The binder covered a patch of adenylate kinase from Silvanigrellales formed mainly by the enzyme's C-terminal helix, the end of an earlier helix and a nearby loop. It was a largely hydrophobic surface with charged residues around its rim.

The target sequence: MIQGYEAGLLMKVIIFLGPPGVGKGTQCSLLSTRLGVKHISTGAIIRQEIASESALGLRVKSIVEAGHLVDDKSIFECLESALSSMNFQNNDLILLDGIPRNLSQAKEFEVLIGKFSSKVDLVISLSADLNKLLERFERRWTCSACGKIESIAPHTDMSHYACRSCEKTGTMFRRKDDEPETVKRRFAVYQQETLPLVSYYADKNNLSIIDGLRQPEIVYAEIVSILLRK

The starting design, an 86-residue minibinder: QNAILRKASEYLRALRERIEAYEERDEEKDGEPSEEFRELFEKYIDLAEAAVRFIRLRRKGGSGKERKKLLARIEALLDEAEEEPQ

Predicted starting complex, target first:
């Protein structure tokens, strides 16, 4: 009775929230590589299902190849398949990135992980002040030769700048996604979709909010300290 | 042991406070961390990650050999911290 319950497939479920450009990808990479956290993203579960060549995978592949967005039902079917295939050990840490994105998905996700005898243990929200985020994107350049992204001081002569990774000059350009109006639009969409979700998890007393625009090392240290308390 | 993890947690809290204080001192440098900041951060992260891994491994029922190695590393990191002048 009690002993059987403790032997269950209890994973530790972490939901990661944050607007585009806040540094969520950096933190996911650090958690995955340094702590072995299992990173689950919308793209990854879709690709995994497509590669399996299941009936679901073939259906999802057709949607993606037609240039359509994958519907929520299909995303959650892919997520359930991925979770079923992952042979989780007791207390494995999993990190959800991009799922759930809104309140409807959050409620559906909680039903889903309940099938695995699990619940949402922690929600980490990387917050960002819009003006500081815009300053970050103002300094953000991409090397057309090697793809390296760099933060470069304002008013630098980019025509003579040498990429710090590949050392070629004149290769730095600004991506369209880094333009101020695009950043503002994405931020507004994130706030509209996420604000109810943040409130939802705050009411459940499992939400931690971290200033995501601090130095990546400090953001990571704060995340790890939260994990230690759990 | 829980006593070692408690000591690690207390030391990690102290390290974090020093790291954050150091960040405030470096506000004039536009985000390039000093060598002292990086060294302090690495000590913090090495200990914190070892502690997280030990807790996860203990709960999974992992081998006693691996747990012993992690515990020894935590103890070594704590011993190094006590020998440093504040």
């Amino acid at each position: 009775m009690i002993q059987g319950y403790e032997a269950g497939l209890l994973m530790k479920v972490i939901i990661f929230l944050g607007p585009p450009g806040v540094g969520k990808g950096t933190q996911c990479s650090l958690l995955s590589t340094r702590l072995g956290v299992k990173h689950i993203s919308t793209g990854a579960i879709i690709r995994q299902e497509i590669a399996s060549e299941s009936a679901l995978g073939l259906r999802v592949k057709s949607i993606v190849e037609a240039g359509h967005l994958v519907d929520d039902k299909s995303i959650f079917e892919c997520l359930e398949s991925a979770l079923s295939s992952m042979n989780f050990q007791n207390n494995d840490l999993i990190l959800l990135d991009g799922i759930p994105r809104n309140l409807s998905q959050a409620k559906e996700f909680e039903v889903l992980i309940g099938k695995f005898s699990s619940k949402v243990d922690l929600v980490i929200s990387l917050s960002a002040d819009l003006n500081k985020l815009l300053e970050r994107f103002e300094r953000r350049w991409t090397c057309s030769a090697c793809g390296k992204i760099e933060s470069i001081a304002p008013h630098t002569d980019m025509s003579h700048y040498a990429c710090r990774s590949c050392e070629k000059t004149g290769t730095m350009f600004r991506r369209k996604d880094d333009e101020p109006e695009t950043v503002k639009r994405r931020f507004a969409v994130y706030q509209q979709e996420t604000l109810p979700l943040v409130s939802y998890y705050a009411d459940k007393n499992n939400l931690s909010i971290i200033d995501g625009l601090r130095q990546p090392e400090i953001v990571y240290a704060e995340i790890v300290s939260i994990l230690l308390r759990k | 042991q829980n006593a070692i993890l408690r000591k690690a947690s207390e030391y990690l809290r102290a390290l974090r406070e020093r790291i954050e204080a150091y960040e405030e001192r470096d506000e004039e440098k536009d985000g390039e961390p000093s060598e002292e900041f990086r060294e302090l951060f690495e000590k913090y992260i090495d200990l914190a990650e070892a502690a997280v891994r030990f807790i996860r491994l203990r709960r999974k029922g992992g081998s006693g050999k691996e747990r012993k190695k992690l515990l020894a590393r935590i103890e070594a990191l704590l011993d190094e911290a006590e020998e440093e002048p504040q």

All structures and binding effects described here were computed, and none was measured.

The binder presented two helices. The first lay against the target's R214, I218 and E222, while the second ran from the target's Q215 across A221, L35 and L228 to the loop carrying D92.

Round 1 changed R to L at position 16, F to A at position 41 and R to A at position 59, for a predicted gain. The binder gave up R16's salt bridge to the target's E222 and hydrogen bond to S225, along with most of position 41's packing on E217. However, binder R16 and R59 had sat near the target's R229 and K12, so removing them may have relieved repulsion. Binder Y44 also found a hydrogen bond to the target's S225. The three mutations, whose effects could not be separated, were carried forward.

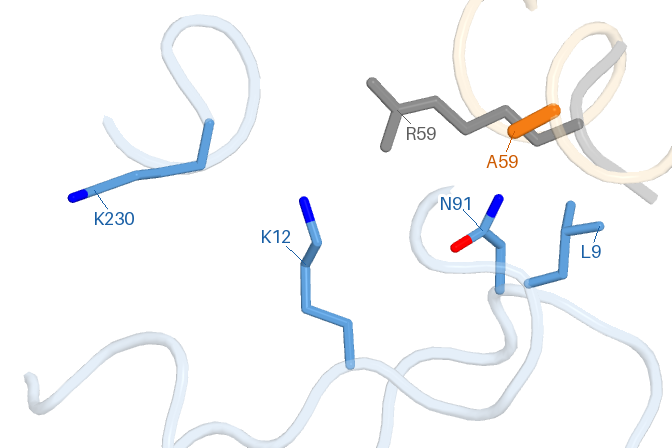
R to A at position 59 near the target's L9, K12, N91 and K230, with the old side chain gray, the new one orange and target residues blue. These views use one predicted model apiece and draw its polar contacts as dashes; the description keeps to bonds found in a majority of the models.

In round 2, F to Y at position 37 was predicted to destabilize the complex greatly, and the binder could no longer be placed reliably. The phenylalanine had packed against the target's Q215, E217 and I218. Tyrosine adds only a hydroxyl, which suggests that this spot lacked either room or a partner for it.

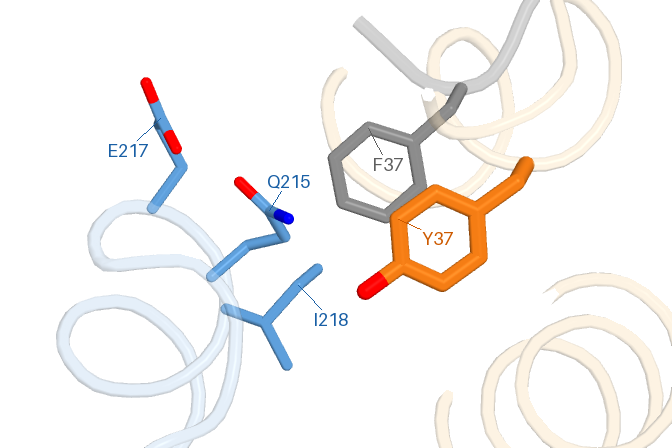
F to Y at position 37, beside the target's Q215, E217 and I218.

Round 3, Y to Q at position 44, gave a large predicted loss and an uncertain binding mode. The tyrosine had covered the target's A221 and hydrogen-bonded to S225. Glutamine can still form hydrogen bonds, but probably could not replace a broad ring lying over a small alanine.

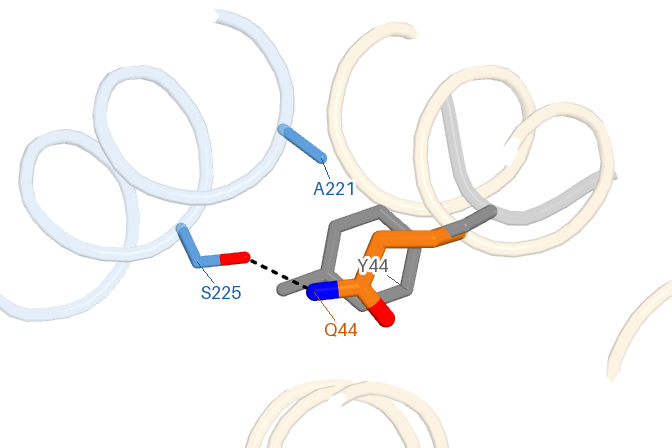
Y to Q at position 44, with the target's A221 and S225.

Round 4 combined L to F at position 12, P to D at position 33 and I to V at position 55, and the predicted loss was large. Binder L12 and I55 had only grazed the target's L228, while binder P33, in a loop, had rested on Q215. With no dependable model of the new complex, the cause stayed unclear.

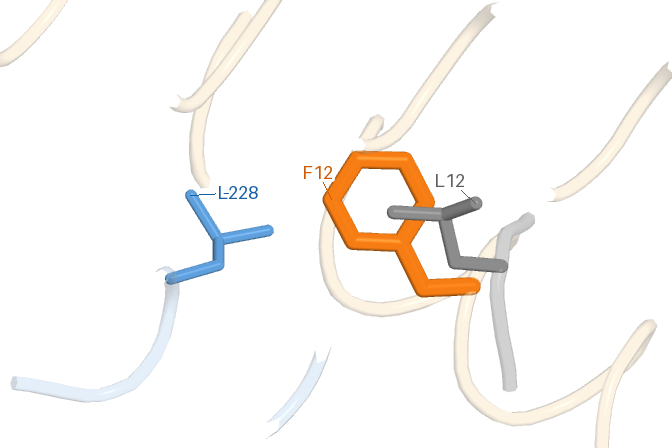
L to F at position 12, near the target's L228.

Round 5 brought E to M at position 20, F to A at position 37 and K to D at position 60, together predicted to destabilize the complex. Binder M20 traded a salt bridge to the target's R214 for packing on R214, I218 and E222. Binder A37 kept none of the ring's contacts, and position 60 lost its packing on the target's Q89. The new packing apparently fell short of what was given up.

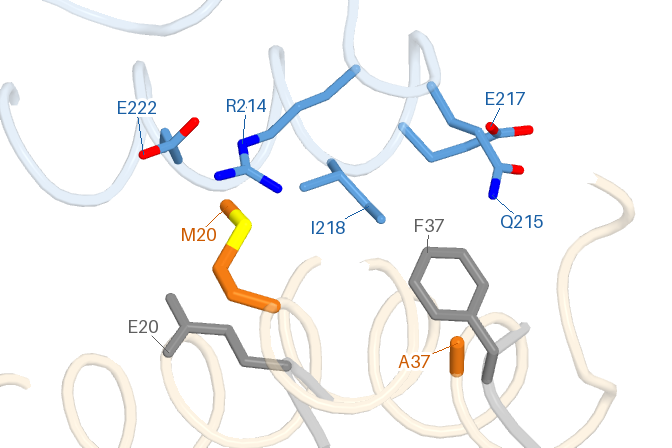
E to M at position 20 and F to A at position 37, with the target's R214, Q215, E217, I218 and E222.

A single change in round 6, E to D at position 23, produced a large predicted loss and left the binder's placement in doubt. The glutamate had packed against the target's R214 and formed a salt bridge with it. Aspartate has the same charge but is one carbon shorter, and may have lacked the reach in this setting.

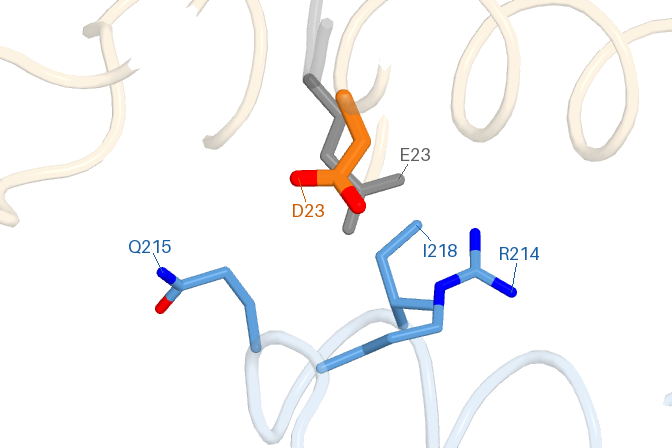
E to D at position 23, near the target's R214, Q215 and I218.

Round 7 paired E to D at position 23 with S to I at position 9 and Y to F at position 44, and the set was predicted to stabilize the complex. The binder shifted, and its D23 made no lasting contact. Binder I9 now reached the target's Y5, binder L16 settled on A221 and E222, and binder F44 gave up the hydrogen bond to S225 but covered both A221 and V224. Since the aspartate alone had been costly, one or both of its companions presumably compensated through hydrophobic packing. This became the best design so far.

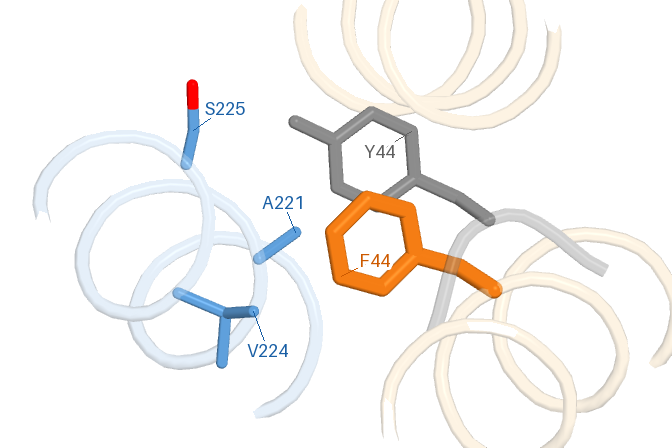
Y to F at position 44, with the target's A221, V224 and S225.

Round 8 changed I to V at position 19, A to M at position 48 and R to K at position 53, at a large predicted loss. Binder I19 had packed on the target's I218, binder A48 had sat just off L35 and V224, and binder R53 had hydrogen-bonded to the backbone of R34. Reduced packing, crowding or a lost hydrogen bond could each have contributed, but the model was too uncertain to say.

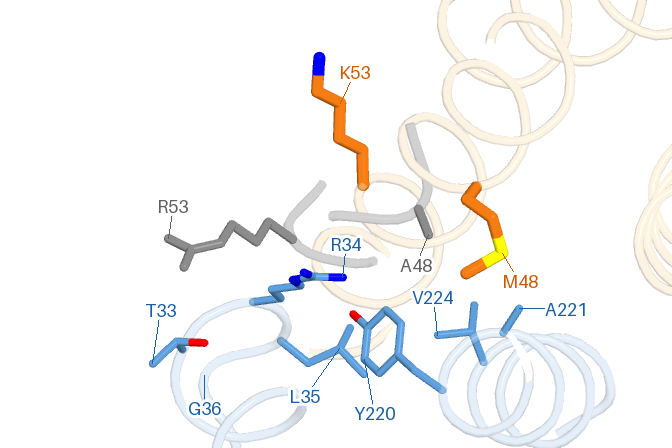
A to M at position 48 and R to K at position 53, among the target's T33, R34, L35, G36, Y220, A221 and V224.

In round 9, N to M at position 2, R to V at position 6 and I to Y at position 19 were predicted to destabilize the complex severely. No trustworthy arrangement emerged. Only position 19 had been in steady contact, with the target's I218, so a bulky, rigid ring there was a plausible but unproven cause.

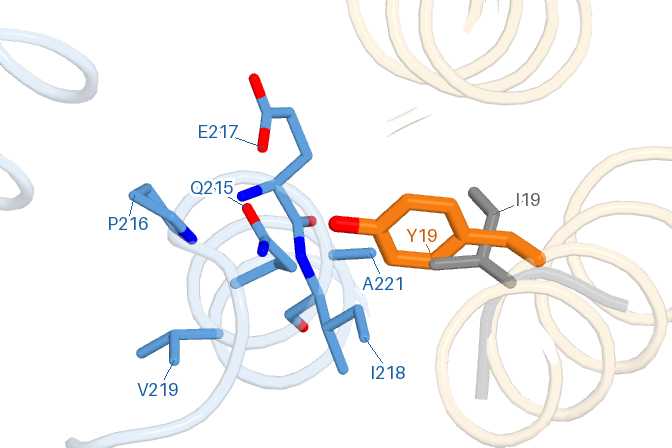
I to Y at position 19, overlaid on the earlier design's pose, with the target's Q215 through V219 and A221.

Round 10 introduced L to F at position 12, E to A at position 24 and F to S at position 37, giving a large predicted loss and no reliable placement. Binder L12 had been marginal to the interface, but binder E24 had hydrogen-bonded to the backbone of the target's Q215, and binder F37 had covered Q215, E217 and I218. Two neighboring supports were thus removed at once, which may explain the result.

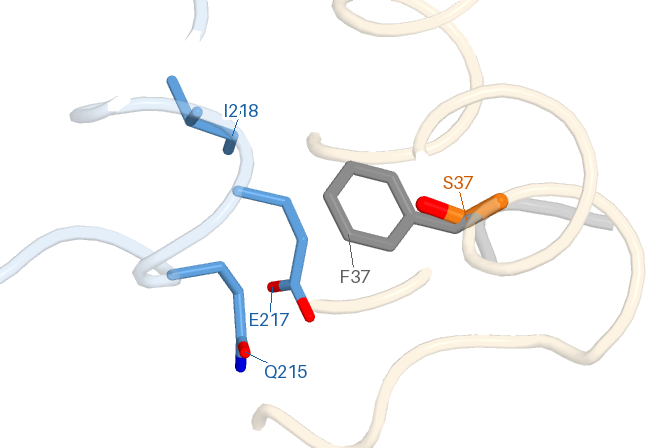
F to S at position 37, overlaid on the earlier design's pose, with the target's Q215, E217 and I218.

Round 11 made L to Y at position 5, I to T at position 19 and A to Y at position 59, and the predicted loss was large. Binder Y5 only brushed the target's L228, and binder T19 still touched I218. Binder Y59 exchanged a contact with the target's L10 for packing on Y5 and N91 and a backbone hydrogen bond to Y5. The binder moved, pulling its L16 off the target's A221 and its E20 off R214. That loosening of the first helix may have outweighed the new contacts.

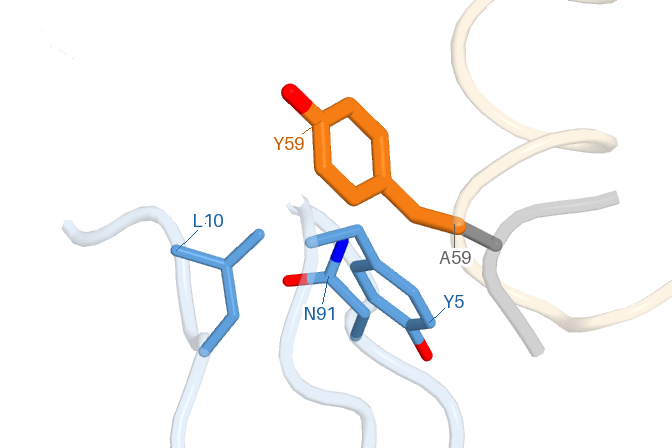
A to Y at position 59, with the target's Y5, L10 and N91.

With R to Q at position 13, E to N at position 20 and E to S at position 24, round 12 showed a predicted loss. Binder N20 hydrogen-bonded to the target's R214, but binder Q13 made no lasting contact and S24 let go of the target's Q215. As the binder shifted, its L16 left the target's A221 and E222 and its F37 left E217, probably costing more than was gained elsewhere.

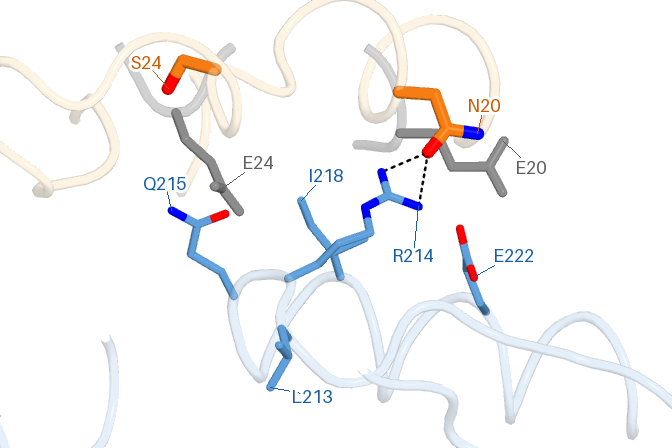
E to N at position 20 and E to S at position 24, with the target's L213, R214, Q215, I218 and E222.

Round 13, K to R at position 60, was predicted to destabilize the complex. The arginine kept the salt bridge to the target's D92, but lost the lysine's hydrogen bond to the N90 backbone and its packing on N91. Lysine's compact tip seemed to fit this loop better than a broad guanidinium group.

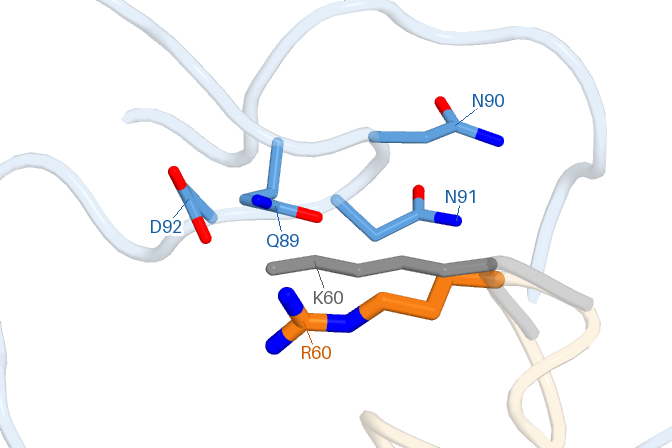
K to R at position 60, beside the target's loop from Q89 to D92.

In round 14, I to M at position 19 yielded a predicted gain. The isoleucine had packed only on the target's I218, whereas the longer, unbranched methionine reached E217 too, probably filling the space more fully. Nearby, binder E20 regained its salt bridge to the target's R214, and binder D23 came to rest on I218. The mutation was kept.

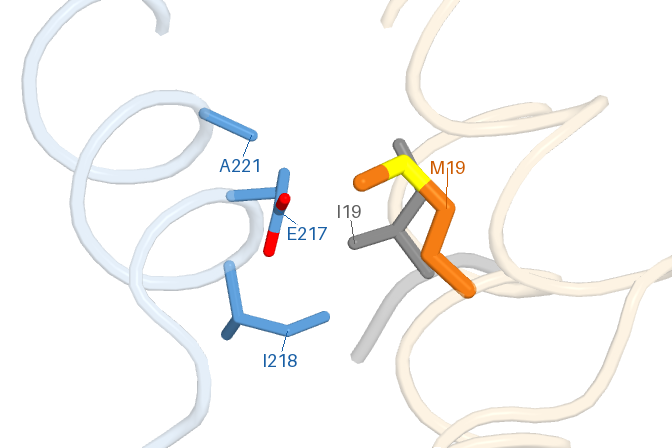
I to M at position 19, with the target's E217, I218 and A221.

Round 15 changed A to I at position 41, resulting in a large predicted loss. Both side chains touched the target's E217, but with isoleucine present, binder F37 lost its contact with E217 and binder D46 its salt bridge to R34. The branched side chain may have wedged the second helix away from the surface.

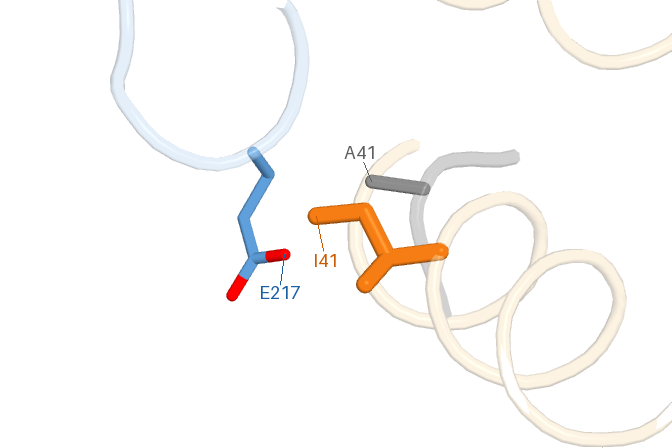
A to I at position 41, next to the target's E217.

In round 16, I to W at position 55 was predicted to destabilize the complex. The isoleucine had only skimmed the target's L228. The tryptophan packed on the target's L93, and binder I9 picked up L228, so the contacts did not account for the loss.

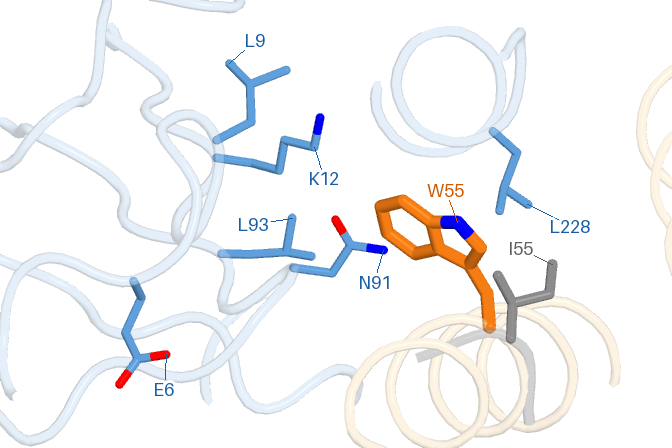
I to W at position 55, among the target's E6, L9, K12, N91, L93 and L228.

The best design overall came from round 14 and carried the mutations of rounds 1, 7 and 14. It showed a large predicted gain over the start, with a confidently modelled interface.

Its sequence: QNAILRKAIEYLRALLERMEAYDERDEEKDGEPSEEFRELAEKFIDLAEAAVRFIRLRAKGGSGKERKKLLARIEALLDEAEEEPQ

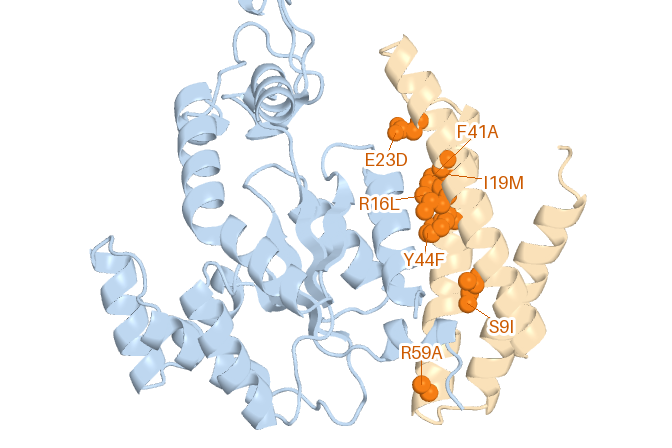
The final complex, with the target pale blue, the binder pale orange and side chains that differ from the start as orange spheres.

For this target, the predictions favored well-fitted hydrophobic side chains along its C-terminal helix. These were a flexible methionine at binder position 19 and a phenylalanine at 37 over the target's E217 and I218, and an aromatic ring at 44 over A221, with no need for a hydroxyl. Position 41 did best with alanine when compared with isoleucine. Binder L16 on the target's A221 and E222, I45 on Y220, and V52 on L35 and L228 completed the modelled core.

At the rim, the favored design matched the target's charges, with acids at binder positions 20 and 23 facing R214, acids at 46 and 49 facing R34, and lysine at 60 facing D92. Binder R53 held the backbone of the target's R34. The predictions argued against tyrosine at 37, glutamine at 44, branched bulk at 41, tryptophan at 55 and arginine at 60, and against shortening the acid at 23 without compensating changes. More tentatively, they favored keeping positive charge away from the target's K12 and R229.